# Fitting an antibody to the acidic, partly greasy face of a HicB antitoxin

A surface that mixes carboxylates with exposed hydrocarbon poses a chemical problem. Covering the nonpolar patches releases water, but covering the neighboring charges takes away water they need. Our target, a type II toxin-antitoxin system HicB family antitoxin from Bacillota, presents such a surface to an antibody Fv. None of these antibodies has been made or assayed, so every structure and binding effect here is a computed prediction.

Target sequence, possibly one domain of the protein: MKTLNDYMKMAYRMEIVEDKEEGGYVVSYPDLPGCITCGETIEAAVANAVDAKKAWIEAALEEEIEIHEPDNLEEDSGPFKLRIPRSLHR

Starting Fv: VH: EVKLVESGGGLVQPGGSLKLSCATSGFTFSDFPMYWVRQNSEKRLEWVAFIRFDGNIKFYADIVKGRFTISRDNAKNTLYLQMSRLKSEDTAMYYCTRDGEPKKSPHISFNYFGDWGQGTLVTVSA VL: DIQMTQTTSSLSASLGDRVTISCRASQDIYKYLNWYQQKPDGTVKLLIFYASRLQSGVPSRFSGSGSGTDYSLTISNLEQEDIATYFCQQGYRQPLTFGGGTKLEIL

Computed backbone of the complex, before any changes:
């Protein structure tokens, strides 16, 4: 069984979208449903997203929820590496 | 005990506007993400909008983006949907729904509709 | 977008029967699959979340199963109050999407 540390080392894709209506940036992890945060700058939003990933994985492990592992089309060493998601291949 | 009561529906002409309200009670409103879901005359259910428990994150279905605004007033335990530039395809029963899980972290939202109101009917016709 | 398909739109059964309602996703949704009951008066209730977890207050004759793309809701010992339309919904990715519904009628 994988641990929090194991999942935190996996490179989950982030999607960052500017919120033009209210300002700032929204960051989500498509493979971690409901793992979403925001920040006034890209730097703040990404820092908040790393905290959100940790909190999400901790909750999922506590509630015994299946945690989707990211696609491994390329080797990954962190949460910010470029990946080619399966949805882009279709 | 959990109560969600929608209001503000009615008949409106295309291009018109309506503001829906959802009065809530029986739970700590500020702990829960909230949604609007609609059901058309063909009985198809469609998610419309999402708002995080603190109001800082909002998402919309593509078909309503730019026309609808979700908001919440945590001091009044009320959820809102401002609808503008209404079209005939917006005709539906609009449901206020509460996420099935309270916040456990400001970064987590679980994506299911734990409690539903009775709905308020919006009819858009010329 | 993830399309949710309930191939059977209408189903008839007798009191006491066991019925199974199917739901298929257009891609793996990793058990983020929820079931709802809509009574004829329009009232909607959550029955099952995360494929198989029973919501508090829901009778144990309701159960859910499935993984990957294929999911089902089973109602054992069918009762008159189970006359309703049943919808599946995926919570894996936005936009959150529903199946077309399965209307259950009791003969």
């Amino acid at each position: 069984m994988k641990t929090l540390n194991d999942y935190m080392k996996m490179a989950y894709r982030m999607e960052i979208v500017e919120d033009k209506e209210e300002g700032g940036y929204v960051v989500s992890y498509p493979d971690l449903p409901g793992c979403i945060t925001c920040g006034e700058t890209i730097e703040a939003a990404v820092a908040n997203a790393v905290d959100a990933k940790k909190a999400w994985i901790e909750a999922a492990l506590e509630e015994e929820i299946e945690i989707h592992e990211p696609d491994n089309l390329e080797e990954d060493s962190g949460p910010f590496k470029l990946r080619i998601p399966r949805s882009l291949h279709r | 005990e959990v109560k969600l009561v929608e209001s503000g529906g009615g008949l409106v002409q295309p291009g018109g506007s309506l503001k829906l309200s959802c009065a809530t009670s029986g739970f700590t409103f500020s702990d829960f993400p909230m949604y609007w879901v609609r059901q058309n005359s063909e009985k198809r259910l469609e998610w419309v909008a999402f708002i995080r428990f603190d109001g800082n994150i909002k998402f919309y279905a593509d078909i309503v983006k730019g026309r609808f605004t979700i908001s919440r007033d945590n001091a009044k335990n009320t959820l809102y949907l401002q609808m503008s530039r209404l079209k005939s395809e917006d005709t539906a029963m609009y449901y206020c729904t509460r996420d099935g899980e309270p916040k456990k972290s400001p970064h987590i939202s679980f994506n299911y509709f734990g409690d539903w109101g009775q709905g308020t009917l919006v009819t858009v016709s010329a | 977008d993830i399309q949710m398909t309930q191939t059977t739109s209408s189903l008839s059964a007798s009191l006491g029967d066991r019925v199974t309602i199917s739901c298929r996703a257009s891609q793996d949704i990793y058990k983020y699959l929820n079931w709802y009951q809509q009574k004829p008066d329009g009232t909607v209730k959550l029955l099952i979340f995360y494929a198989s977890r029973l919501q508090s207050g829901v009778p144990s004759r309701f159960s859910g199963s499935g993984s990957g793309t294929d999911y089902s809701l089973t109602i054992s010992n069918l009762e008159q109050e189970d006359i309703a339309t049943y919808f599946c919904q995926q919570g894996y990715r936005q936009p959150l999407t529903f199946g077309g519904g399965t209307k259950l009628e009791i003969l």

Antibody residues are marked HC (heavy chain) or LC (light chain) and numbered sequentially along each chain, without an antibody numbering scheme. Unmarked residues belong to the target. Each candidate is built on, and compared with, the best design so far, called the template.

## The central strand and the loop before it

The first candidate is HC D54I/S109Q. HC Asp54 has no lasting target contact, while HC Ser109 forms a backbone-to-backbone hydrogen bond with Gly34. Predicted binding is essentially unchanged, so the starting template stays. HC Gln109 keeps the bond and rests against Gly34, and HC Ile54 finds no partner. Nearby, HC Arg52 and HC Asn56 pick up contacts with Ile36 and Cys38, to no evident benefit.

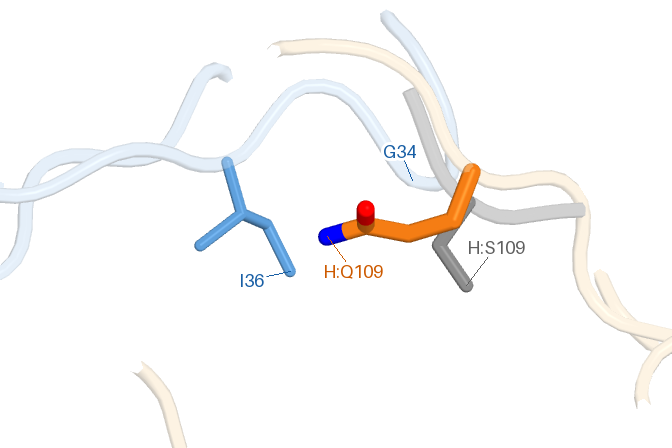
HC S109Q beside Gly34 and Ile36, with the old side chain gray, the new one orange and target residues blue. Here and below, any dashes link polar atoms that lie close in one sampled model; some don't hold up in repeat predictions, and the text doesn't count them.

Next come HC I57N and LC R93D. HC Ile57 lies across the strand residues Ile36, Thr37 and Cys38. LC Arg93 sits near Arg13, but it also salt-bridges Asp31 and both touches Pro30 and hydrogen-bonds to its backbone. The pair is expected to hurt badly, and no reliable complex emerges. Either mutation could be responsible: one makes a greasy contact polar, and the other faces Asp31 with a like charge.

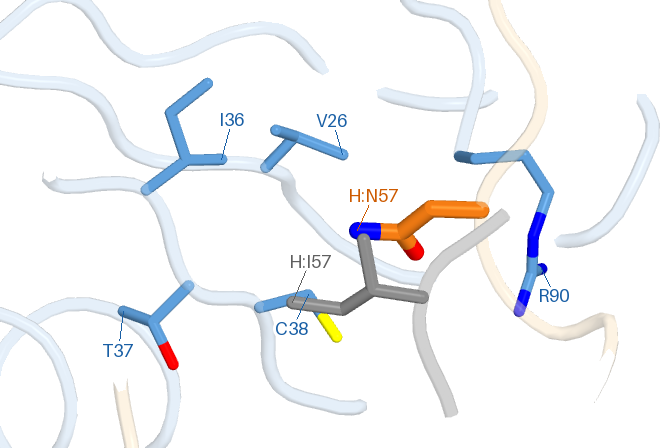
HC I57N with the target's Val26, Ile36, Thr37 and Cys38.

In LC Y92V/R93D, the same charge reversal accompanies the replacement of LC Tyr92, which leans on Pro33. This is expected to hurt, and the binding pose is again uncertain. Valine may be too short to cover the proline, although the aspartate could account for the loss alone.

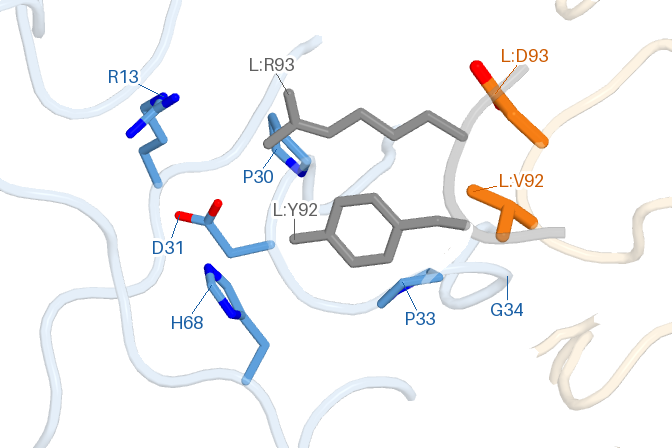
LC Y92V/R93D around Arg13, Pro30, Asp31 and Pro33.

HC S109Q on its own revisits the serine whose backbone pairs with Gly34. It is expected to make little difference and is not kept. The glutamine touches Gly34, though the hydrogen bond is not seen this time. The longer side chain apparently offers no net gain.

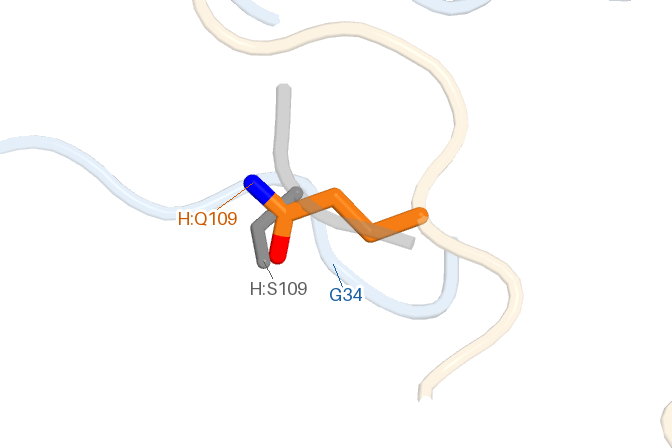
HC S109Q next to Gly34.

## Around Pro33 and the helix

LC Y32F/Y92M replaces two tyrosines that both rest on Pro33. The combination is expected to help, and it becomes the template. LC Phe32 now reaches Trp56 and Ile65 as well as Pro33, while LC Met92 spans Asp31, Pro33 and His68. Shedding a hydroxyl plausibly lets the ring settle into a nonpolar cluster, and flexible methionine can follow the loop. Their separate contributions are unknown.

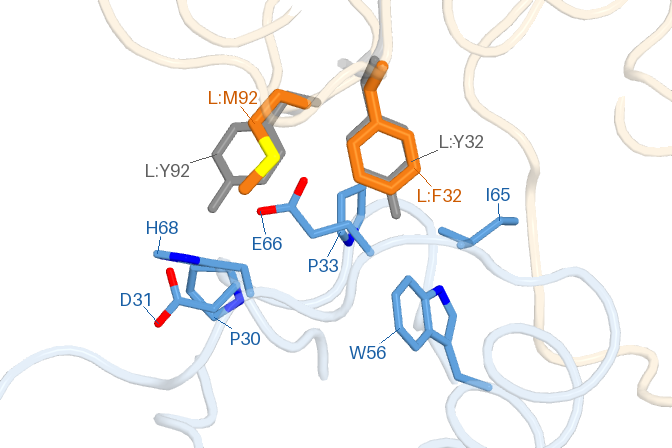
LC Y32F/Y92M among Asp31, Pro33, Trp56, Ile65 and His68.

HC I108W is paired with LC R53K. HC Ile108 nestles against the helix at Ala55 and Trp56, and LC Arg53 hydrogen-bonds to the backbone of Glu63. These mutations are expected to hurt and are dropped. The lysine preserves its bond, but the tryptophan lands farther along the helix, on Ala59 and Glu63. That suggests the indole is too bulky for isoleucine's spot.

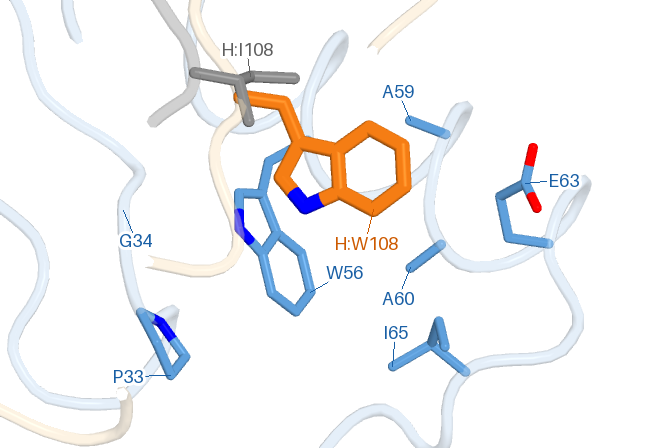
HC I108W near Trp56, Ala59 and Glu63.

The next candidate combines HC N111D with LC R93I. HC Asn111 only grazes Pro33 and Gly34, whereas LC Arg93 holds Asp31 and the Pro30 backbone. A large loss of binding is predicted, with no dependable pose. Isoleucine cannot make arginine's polar contacts, and a partly buried aspartate may add a desolvation cost.

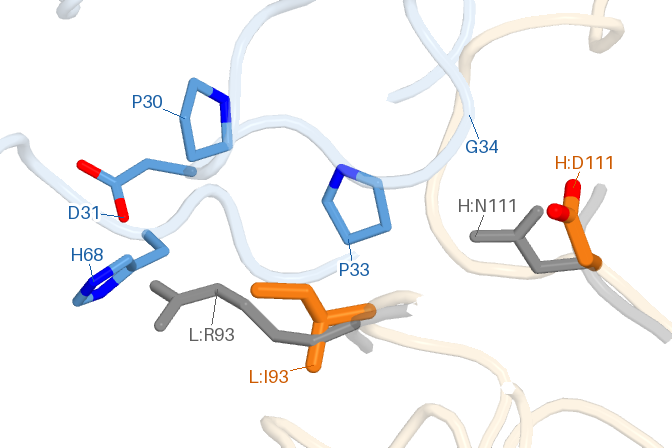
LC R93I and HC N111D, overlaid on the template's pose, near Pro30, Asp31, Pro33 and Gly34.

HC P106E/G114E changes two residues with no steady target contact, while LC F32Y/M92Y puts tyrosines back in place of the pair covering Pro33 and its neighbors. Together they are expected to hurt. Both tyrosines touch only Pro33, and HC Ile108 loses Ala55. The reduced packing is a likely cause, though the glutamates, which find no partners, also add negative charge opposite an acidic target.

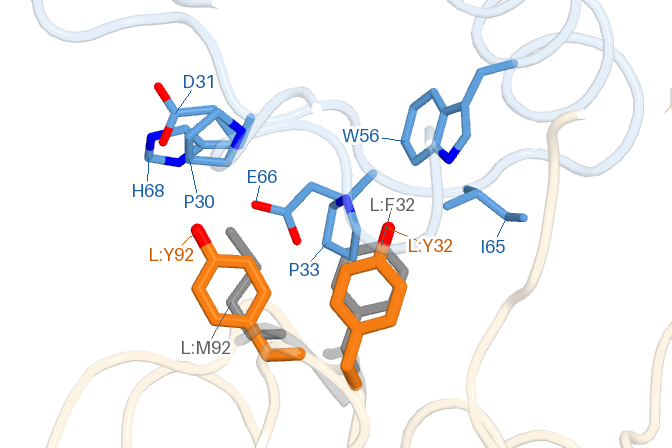
LC F32Y/M92Y with Asp31, Pro33, Trp56, Ile65 and His68.

## The charged margins

Another candidate carries HC F59L and LC R53E/M92L/R93E. HC Phe59 covers Val26 and Ile36, LC Met92 lies along Asp31, Pro33 and His68, and the two arginines engage the Glu63 backbone and the Pro30–Asp31 loop. The set is expected to hurt severely, and its placement on the target is unresolved. Two charge reversals beside target carboxylates are the obvious suspects, so we learn little about the leucines.

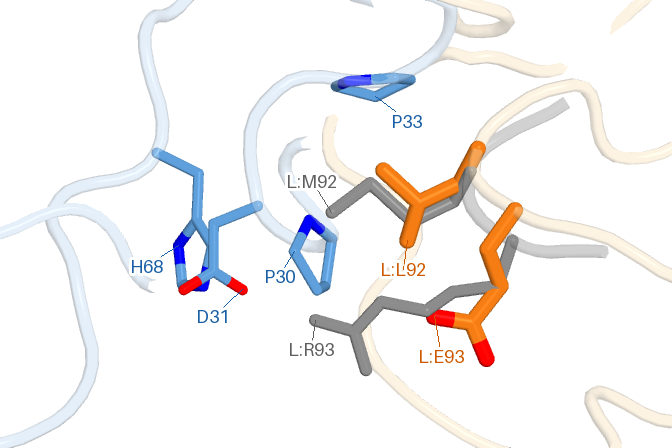
LC M92L/R93E, overlaid on the template's pose, beside Pro30, Asp31, Pro33 and His68.

HC N111E with LC M92Y changes the asparagine brushing Pro33 and Gly34, along with the methionine on the same loop. Predicted binding holds about level, and the template stands. HC Glu111 touches Gly34, HC His107 gains Asn48, and LC Tyr92 hydrogen-bonds to Asp31 and His68 while covering Pro33. Tyrosine thus seems acceptable here when LC Phe32 is present, and an acid at HC 111 is not necessarily harmful.

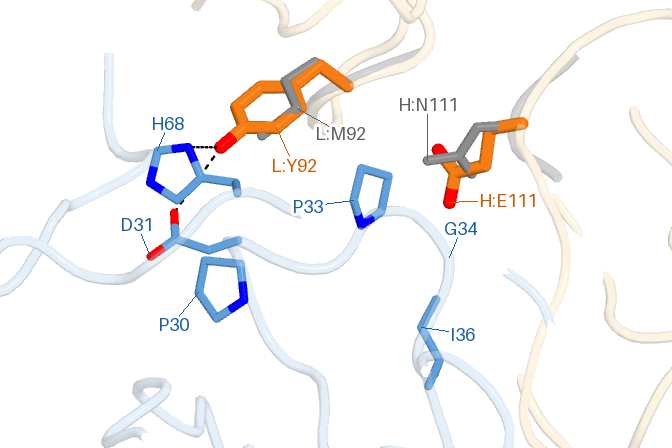
LC M92Y and HC N111E near Asp31, Pro33, Gly34 and His68.

LC F32W/R93Y enlarges the ring on Pro33, Trp56 and Ile65 and replaces the arginine bound to Pro30 and Asp31. It is expected neither to help nor to hurt appreciably, and is set aside. The tryptophan keeps phenylalanine's partners, while the tyrosine merely skims Pro30 and His68. The Asp31 salt bridge therefore looks dispensable in this setting, perhaps because the larger ring compensates.

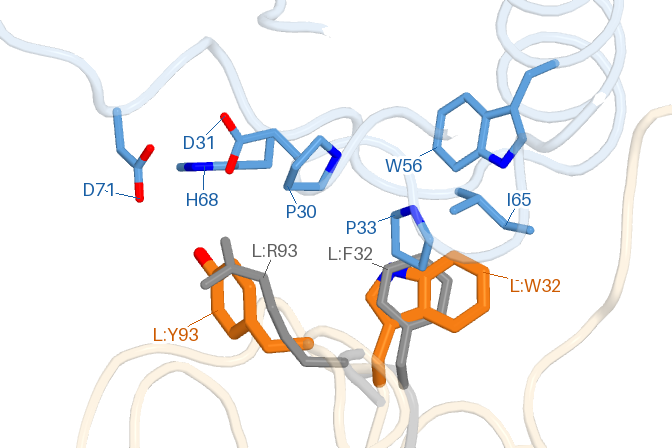
LC F32W/R93Y with Pro30, Asp31, Pro33, Trp56, Ile65 and His68.

HC F110R alters a phenylalanine that touches Ile65 in the starting design but has no steady partner in the current template. This single mutation is expected to help and is carried forward. HC Arg110 forms a salt bridge with Glu63. The likely gain comes from trading an idle ring for a long, positive side chain that reaches the acidic end of the helix.

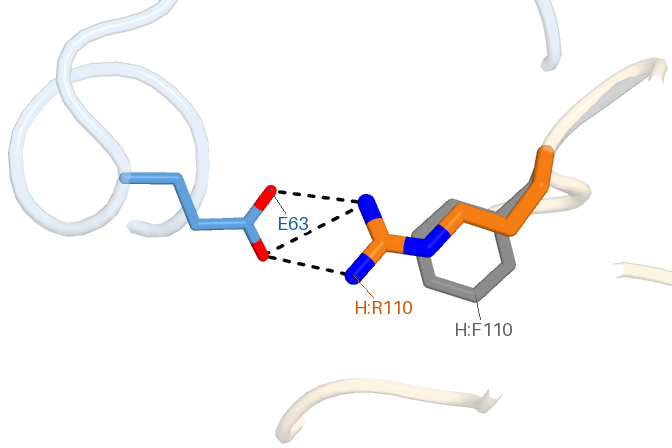
HC F110R and the target's Glu63.

## Across both chains

HC F50W arrives together with LC F32I/Y50W/M92N. HC Phe50 lightly touches Ile36, LC Phe32 sits on Pro33, Trp56 and Ile65, and LC Met92 covers Asp31 and Pro33. LC Tyr50 lies on Ile65 and hydrogen-bonds to the Glu66 backbone. The combination is expected to hurt a great deal, leaving no trustworthy pose. Smaller side chains may uncover Pro33 while the tryptophans crowd their sites, but these effects cannot be separated.

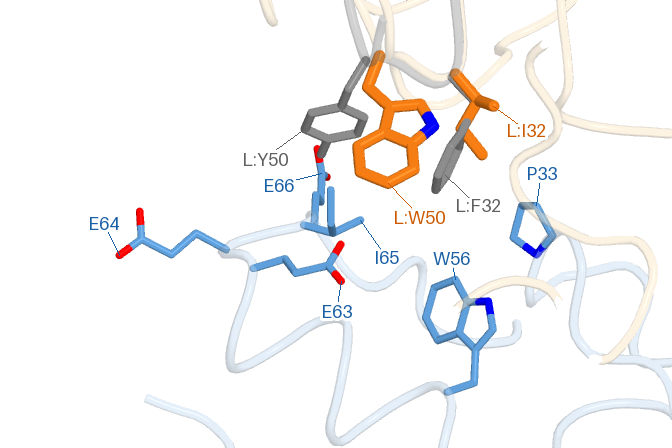
LC Y50W/F32I, overlaid on the template's pose, near Pro33, Trp56, Ile65 and Glu66.

HC K104L replaces a lysine now salt-bridged to Glu62, and LC F32Y/M92Y/R93S changes the trio that covers the Pro33 patch and binds Asp31. This candidate is expected to hurt and is not adopted. HC Leu104 touches Ala59, LC Ser93 has no stable contact, the tyrosines again reach only Pro33, and HC Phe59 loses Val26. Giving up salt bridges and packing together probably explains the decline.

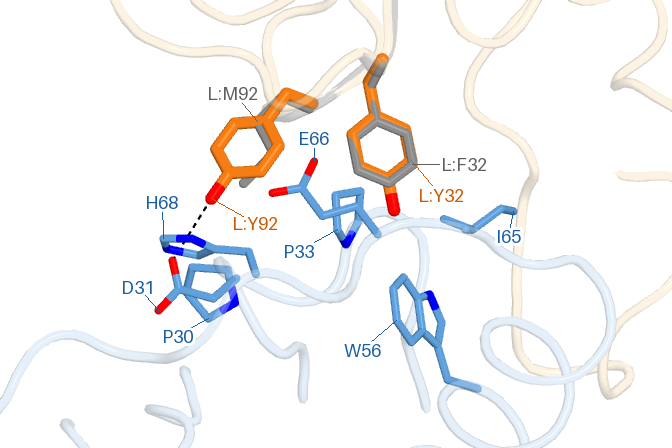
LC F32Y/M92Y beside Asp31, Pro33, Trp56 and Ile65.

In HC R52L/D54I/G55R with LC M92W, the outgoing HC Arg52 just brushes Ile36, Thr37 and Cys38. HC Asp54 and HC Gly55 have no steady contacts, and LC Met92 rests on Asp31 and Pro33. The set is expected to help and becomes the template.

HC Leu52 settles on Ile36, HC Ile54 grazes the strand, and HC Arg55 lies over Cys38 to salt-bridge Glu40. LC Trp92 covers Asp31, Pro33 and His68. Elsewhere, HC Lys103 gains a salt bridge to Glu63, while HC Lys104 loses its packing on Glu62 and LC Tyr30 its hydrogen bond to His68. Placing hydrocarbon over the strand and charge beside Glu40 is a plausible explanation, but no single mutation can take the credit.

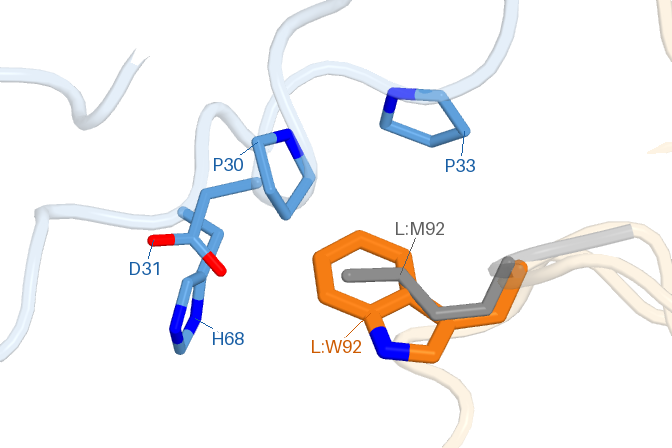
LC M92W against Pro30, Asp31, Pro33 and His68.

## What this target wants

That last template is the best design overall. It carries HC R52L/D54I/G55R/F110R and LC Y32F/Y92W, has a confidently modelled interface, and is predicted to bind far better than the start.

Final Fv: VH: EVKLVESGGGLVQPGGSLKLSCATSGFTFSDFPMYWVRQNSEKRLEWVAFILFIRNIKFYADIVKGRFTISRDNAKNTLYLQMSRLKSEDTAMYYCTRDGEPKKSPHISRNYFGDWGQGTLVTVSA VL: DIQMTQTTSSLSASLGDRVTISCRASQDIYKFLNWYQQKPDGTVKLLIFYASRLQSGVPSRFSGSGSGTDYSLTISNLEQEDIATYFCQQGWRQPLTFGGGTKLEIL

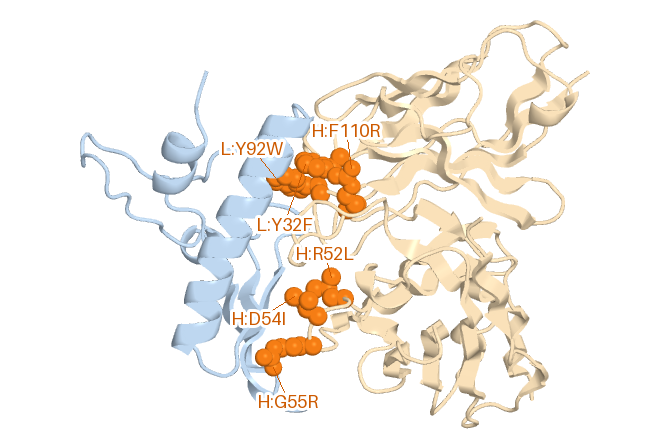
The whole final complex, with the target pale blue, the antibody pale orange and side chains that differ from the start as orange spheres.

The predictions favor nonpolar cover on three patches. HC Leu52, HC Ile57 and HC Phe59 shield the strand around Ile36, and compact HC Ile108 fits against Ala55 and Trp56. Around Pro33 and Ile65, LC 32 suits phenylalanine or possibly tryptophan, and LC 92 accepts a large side chain such as methionine, tyrosine or tryptophan. Backbone hydrogen bonds from HC His107, HC Ser109, LC Tyr50 and LC Arg53, the last two through their partners' main chain, tie down the strand and loops.

At the margins, the models favor long positive side chains aimed at particular carboxylates. HC Arg110 facing Glu63 has the cleanest support, joined by HC Lys103 at the same residue, HC Arg55 at Glu40, HC Lys58 at Glu22 and LC Arg93 at Asp31. With the caveat that these changes come in combinations, the predictions argue against acids at LC 53 or LC 93, a polar residue at HC 57, a bulky ring at HC 108, and small side chains or a return to LC Tyr32 over Pro33.